# Mutating a nanobody against a streptococcal DUF5067 protein

The target is a DUF5067 domain-containing protein from Streptococcus.

Target sequence: MKKMLLGGVLFISATTLVACSKSSDEETTTTSIEIIKESSSSKEETSHNLSFDESYTFTEADMHVTGYESTGLKMTIQKPVIDENIDLKEGYPEEEYSKFEGKKALVVTTIVENTSSDYIDLGGWTVLDSEGKTLDYTFTNVSTQPVDGLTSGQKATIVDVYLLSDDNPVTVSYENATWK

Starting nanobody, numbered sequentially along the chain: QVQLVESGGGLVQAGGSLRLSCAVSGRTDRVNAVGWFRQAPGKEREFVATIEWIDGDTLYADSVKGRFTISRDTAKNMVFLQMNSLKIEDTALYYCAVLPRGLVPPPVNELAYVYWGQGTQVTVSS

Every structure and binding change here is a computational prediction, unconfirmed by measurement.

## Step 1: R27E

The binder's R27, in CDR1, forms a salt bridge with the target's D121. How does R27E alter the interaction?

Prediction: The interaction is diminished, and the starting design remains the running best. The model cannot place the mutant confidently, but a glutamate facing an aspartate would plausibly turn attraction into repulsion.

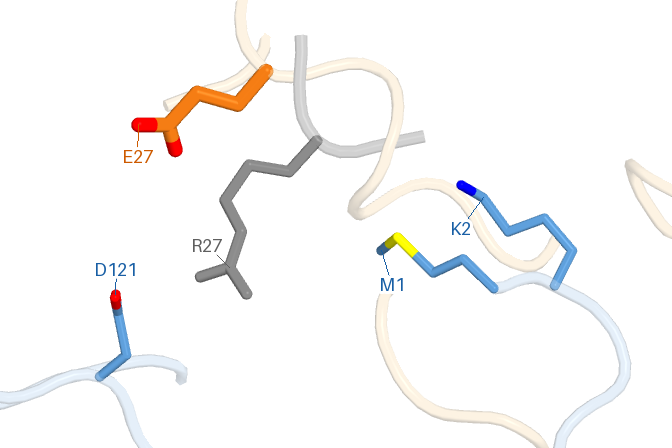
R27E near the target's M1, K2 and D121, with the old side chain gray, the new one orange and target residues blue. Dashes in these pictures mark polar contacts in a single prediction; the text goes by what most predictions agree on, which may be fewer bonds.

## Step 2: P105K

P105, in the binder's CDR3, rests against the target's Y92, K99 and F100. Does P105K tighten or loosen the modelled complex?

Prediction: It loosens the complex and is dropped. No reliable pose emerges, though a flexible, positive lysine seems a poor substitute for proline beside aromatic rings and another lysine.

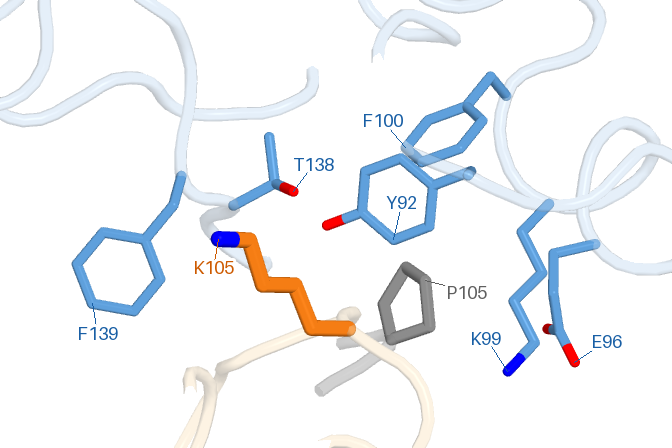
P105K near the target's Y92, K99 and F100.

## Step 3: V104I+L111D

In CDR3, V104 touches the target's D136, and L111 its F139. Does V104I+L111D make a better or a worse binder?

Prediction: Neither; it stays comparable and is not kept. The nanobody docks differently, with neither new residue holding a steady contact, so this says little about either position.

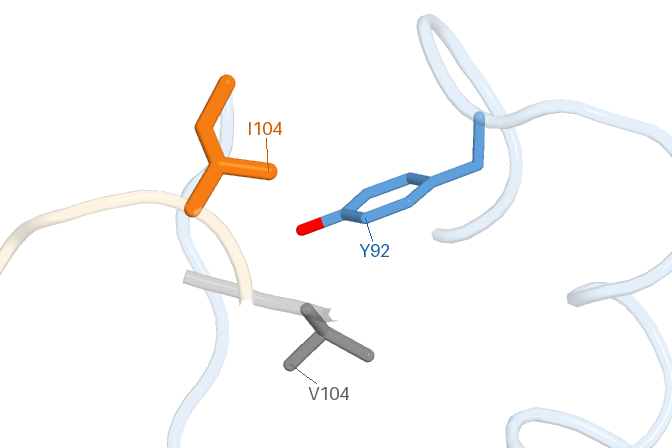
V104I and the target's Y92, with the old binder overlaid on the new pose.

## Step 4: N109S+Y115H

The CDR3 residue N109 lies against the target's F139, while Y115 touches and hydrogen-bonds to its D148. What does N109S+Y115H do to the interaction?

Prediction: It leaves the interaction about the same, and the starting design stays. The pose is too uncertain to show that either mutation is harmless.

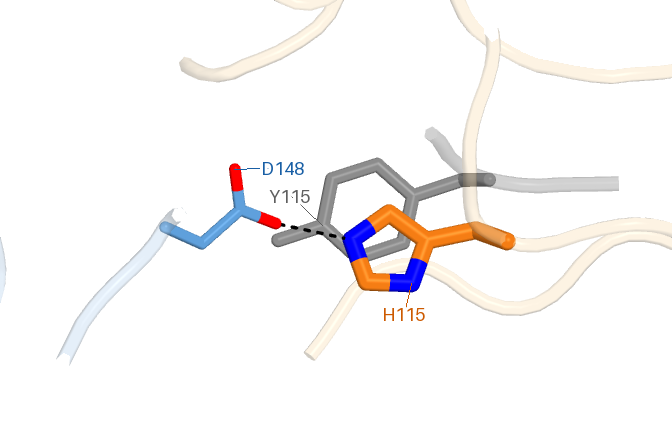
Y115H beside the target's D148.

## Step 5: G102R+V114L

In CDR3, G102 only grazes the target's Y137, and V114 sits against its P146. Is the modelled complex tighter or looser with G102R+V114L?

Prediction: Much tighter, and this becomes the running best. R102 still only grazes Y137, while L114 now meets the target's D148. The binder's R30 gains a hydrogen bond to the D148 backbone, and its P100 reaches P146. A closer fit along this target loop may explain the gain, but neither mutation can be credited alone.

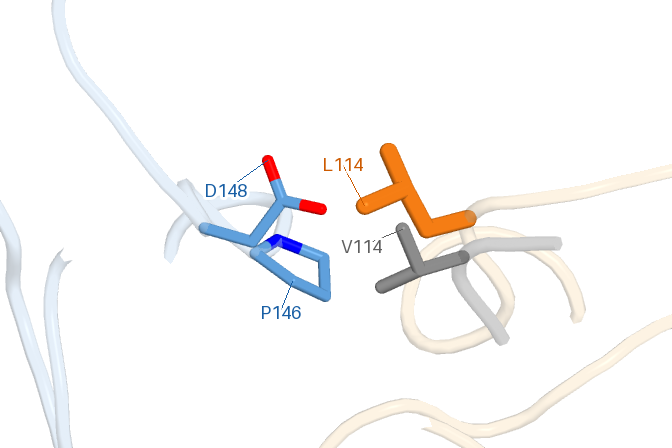
V114L with the target's P146 and D148.

## Step 6: R30L

R30, in CDR1, forms a salt bridge with the target's D121 and hydrogen-bonds to the backbone of D148. Is the binder better or worse with R30L?

Prediction: A worse binder, so R30 stays. L30 finds no lasting contact. Leucine has neither a charge nor a side-chain hydrogen-bond donor, which likely makes it unsuited to this acidic patch.

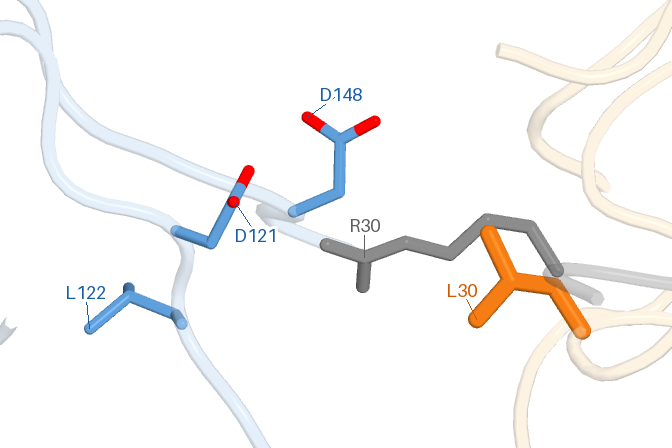
R30L near the target's D121, L122 and D148.

## Step 7: Y115R

The binder's Y115 hydrogen-bonds to the target's D148. How does Y115R change the interaction?

Prediction: The interaction is diminished, and the mutation is discarded. R115 does form a salt bridge with D148, but the pose shifts. The binder's R30 loses its bonds to D121 and D148, and its L59 leaves the target's P93. The new charge pair, even with fresh contacts elsewhere, apparently fails to repay those losses.

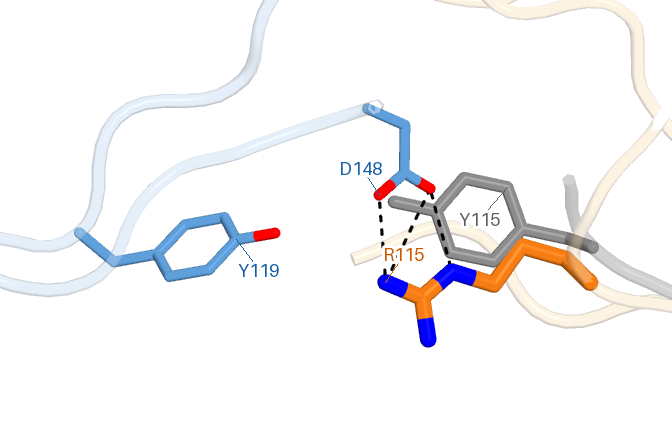
Y115R with the target's Y119 and D148, the old binder overlaid on the new pose.

## Step 8: P106L

P106, in CDR3, makes only glancing contact with the target's Y92. Does P106L tighten or loosen the modelled complex?

Prediction: It tightens the complex greatly and joins the running best. L106 hardly touches Y92 either, so its own contacts do not explain this. Elsewhere, the binder's V104 backbone gains a hydrogen bond to the target's T138, Q1 gains one to Y119, and L114 reaches P146, while P107 leaves F139 and V108 leaves G91. Removing proline's backbone constraint may let the loop settle more favorably.

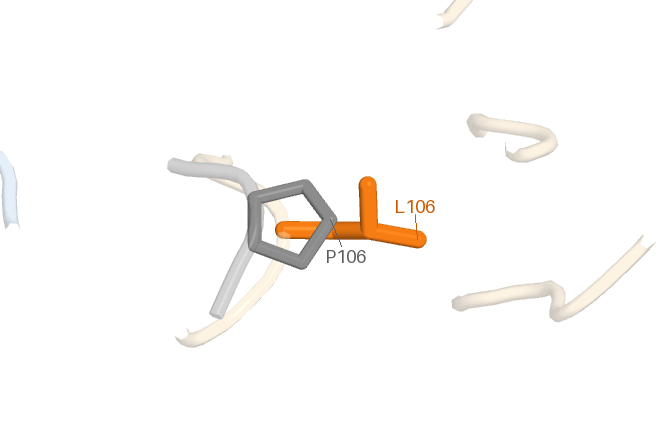
P106L, with no target residue close enough to be drawn.

## Step 9: L103Y

L103, in CDR3, lies against the target's Y137, T138 and F139. Does L103Y make a better or a worse binder?

Prediction: A better binder, and the new running best. Y103 keeps those contacts and extends to the target's P146. The binder's R101 also reaches P146, the R102 backbone hydrogen-bonds to Y137, and P107 returns to F139, although L111 and L114 give up some contact. The flat ring probably suits this surface of aromatic and proline side chains.

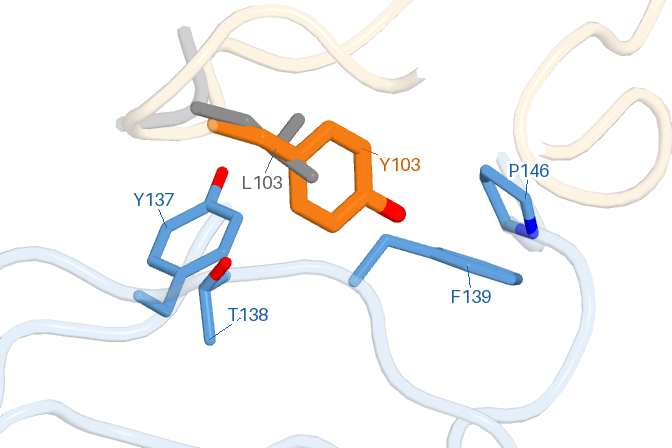
L103Y with the target's Y137, T138, F139 and P146.

## Step 10: L59Y+P105Y

L59, in CDR2, touches the target's P93, E95 and E96, while the binder's P105 meets Y92, E96 and F100. How does L59Y+P105Y affect the interaction?

Prediction: The interaction is diminished, and both mutations are dropped. Y105 adds contact with K99 and a hydrogen bond to E96, but Y59 retains only P93. The binder's Y103 also loses P146, and V104 its hydrogen bond to T138. The larger rings may unsettle the fit, though either could be responsible.

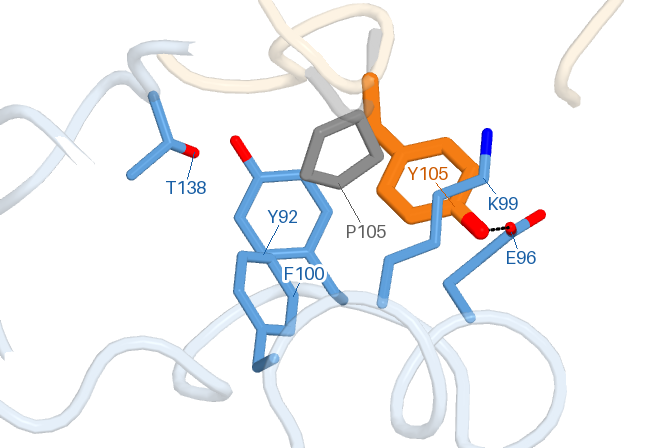
P105Y among the target's Y92, E96, K99 and F100.

## Step 11: R30H+L59Y

The binder's R30 now forms salt bridges with the target's D121 and D148 and bonds to the D148 backbone. L59 rests on P93, E95 and E96. Does R30H+L59Y tighten or loosen the modelled complex?

Prediction: It loosens the complex sharply and is discarded. H30 manages only a hydrogen bond to D148, and Y59 has no steady partner. A shorter, mostly neutral histidine probably cannot span the aspartates, but the tyrosine may share the blame.

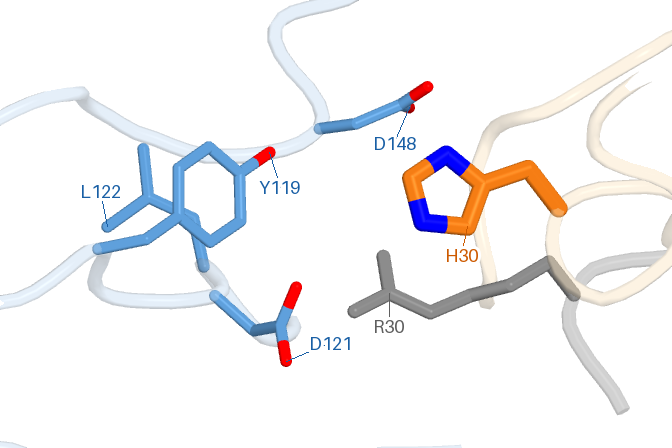
R30H near the target's D121 and D148.

## Step 12: V108F+A112P

In CDR3, V108 contacts the target's Y92, and A112 its F139. Is the binder better or worse with V108F+A112P?

Prediction: A far worse binder, so the running best stands. Neither new residue stays in contact, the pose shifts, and the binder's R27 and R30 lose their salt bridges to D121. Phenylalanine's bulk, proline's rigidity or both may distort the loop.

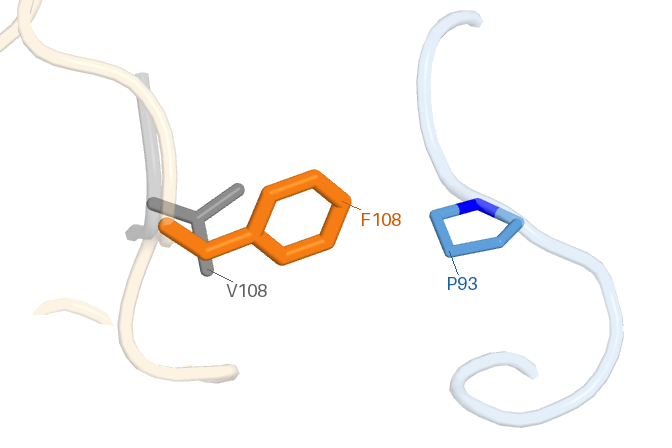
V108F and the target's P93, with the old binder overlaid on the new pose.

## Step 13: R27G+Y103K

The binder's R27 pairs with the target's D121, and Y103 covers Y137, T138, F139 and P146. What does R27G+Y103K do to the interaction?

Prediction: The interaction is greatly diminished, and neither mutation is kept. G27 loses the salt bridge. K103 finds one with the target's D160 but keeps only Y137 of its former partners, and the neighboring R101 loses Y137 and P146. Both mutations plausibly contribute.

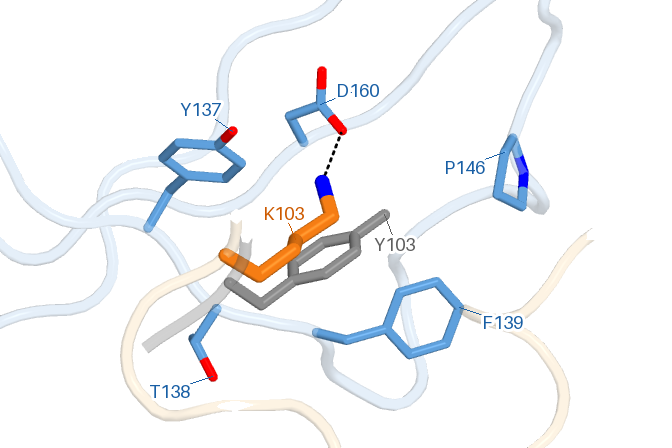
Y103K with the target's Y137, F139, P146 and D160.

## Step 14: L111G

The binder's L111 leans on the target's F139. Does L111G tighten or loosen the modelled complex?

Prediction: Neither; the complex is essentially unchanged, and L111 is retained. G111 merely brushes the target's F139, Q145 and P146. The leucine seems to add little, perhaps because several other CDR3 residues also contact F139.

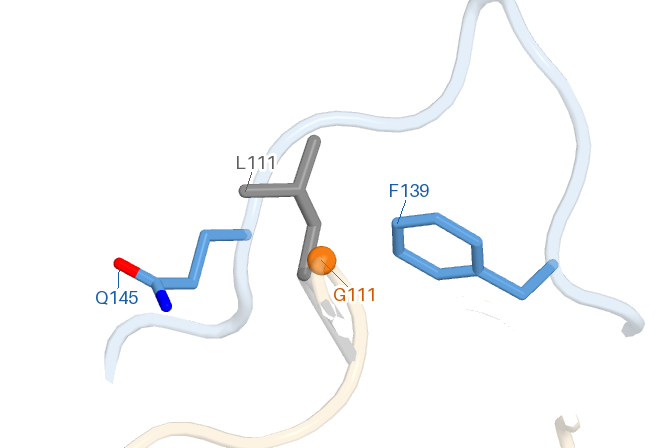
L111G near the target's F139 and Q145.

## Step 15: L59V+Y103L

The binder's L59 touches the target's P93, E95 and E96, and Y103 spans Y137, T138, F139 and P146. Does L59V+Y103L make a better or a worse binder?

Prediction: A much worse binder, and the pair is dropped. V59 reaches only P93, and L103 loses P146. Undoing step 9 likely accounts for part of the decline, and the shorter valine may add to it.

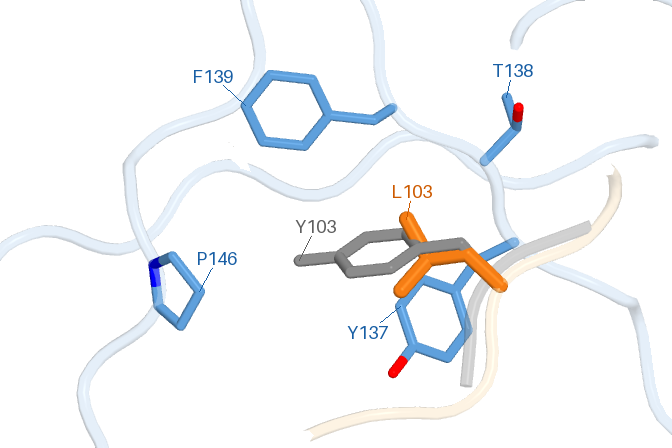
Y103L with the target's Y137, T138, F139 and P146.

## Step 16: Y103R

The binder's Y103 lies across the target's Y137, T138, F139 and P146. How does Y103R alter the interaction?

Prediction: The interaction is diminished, so tyrosine stays. R103 hydrogen-bonds to Y137 and still touches T138, but loses F139 and P146. The binder's R102 and Y113 also lose backbone hydrogen bonds. A flexible, charged chain seems to cover this patch less well than tyrosine's ring.

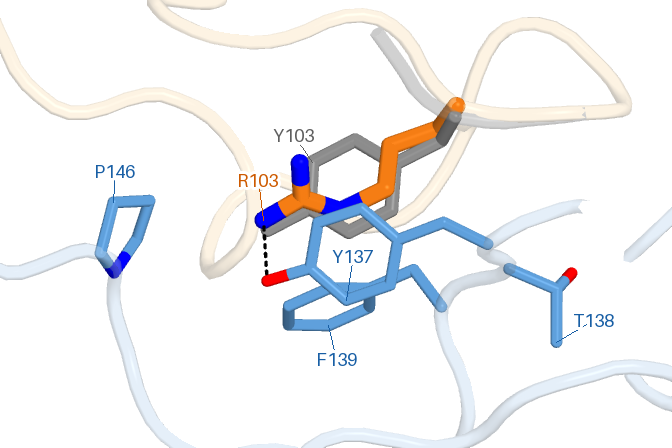
Y103R with the target's Y137, T138, F139 and P146.

## Step 17: Y103W+A112V

The binder's Y103 contacts the target's Y137, T138, F139 and P146, with A112 also against F139. Is the modelled complex tighter or looser with Y103W+A112V?

Prediction: Far looser, and the running best is unchanged. W103 keeps only Y137 and F139, and V112 has no steady contact. The pose shifts, giving the binder's R102 a salt bridge to D136 but costing R30 its bridge to D148. Either larger side chain could be crowding the site.

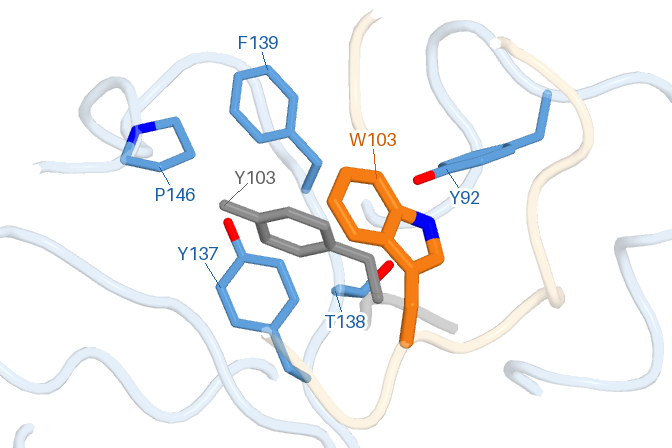
Y103W near the target's Y92, Y137, F139 and P146.

## What this target wants

The best design overall comes from step 9 and carries G102R+L103Y+P106L+V114L. It is predicted to bind far better than the start, with a confidently modelled interface.

Final sequence: QVQLVESGGGLVQAGGSLRLSCAVSGRTDRVNAVGWFRQAPGKEREFVATIEWIDGDTLYADSVKGRFTISRDTAKNMVFLQMNSLKIEDTALYYCAVLPRRYVPLPVNELAYLYWGQGTQVTVSS

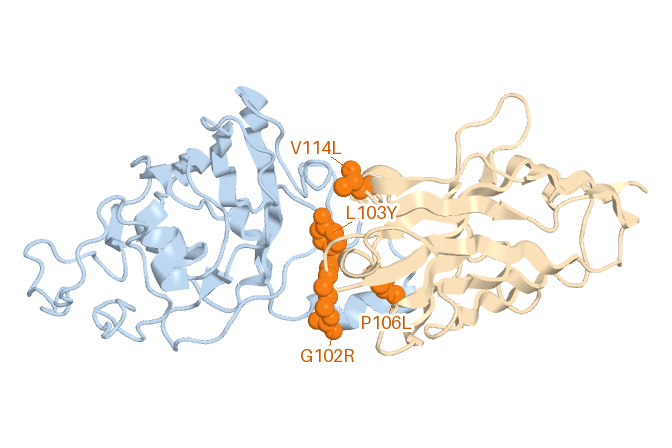
The final complex, with the target pale blue, the binder pale orange and side chains that differ from the start as orange spheres.

The predictions favor a CDR3 spread across the target's Y137, T138, F139 and P146, secured by backbone hydrogen bonds. At binder position 103, tyrosine beats leucine and arginine; lysine and tryptophan also fare badly, though only in pairs. Leucine is preferred to proline at 106, probably for loop shape. R102 and L114 help as a pair, while the side chain at 111 appears dispensable.

Around the target's D121 and D148, the predictions favor arginines at binder positions 27 and 30, with tyrosine at 115. Near the target's Y92 to F100, they support keeping P105 and, on the evidence of paired mutations, L59. The framework's K65, never varied, forms a salt bridge with the target's E95.

The models argue against removing the CDR1 positive charges, placing lysine at 105 and, more tentatively, enlarging V108 or A112. They also discourage trading an established fit for a new salt bridge, as with R115 and K103.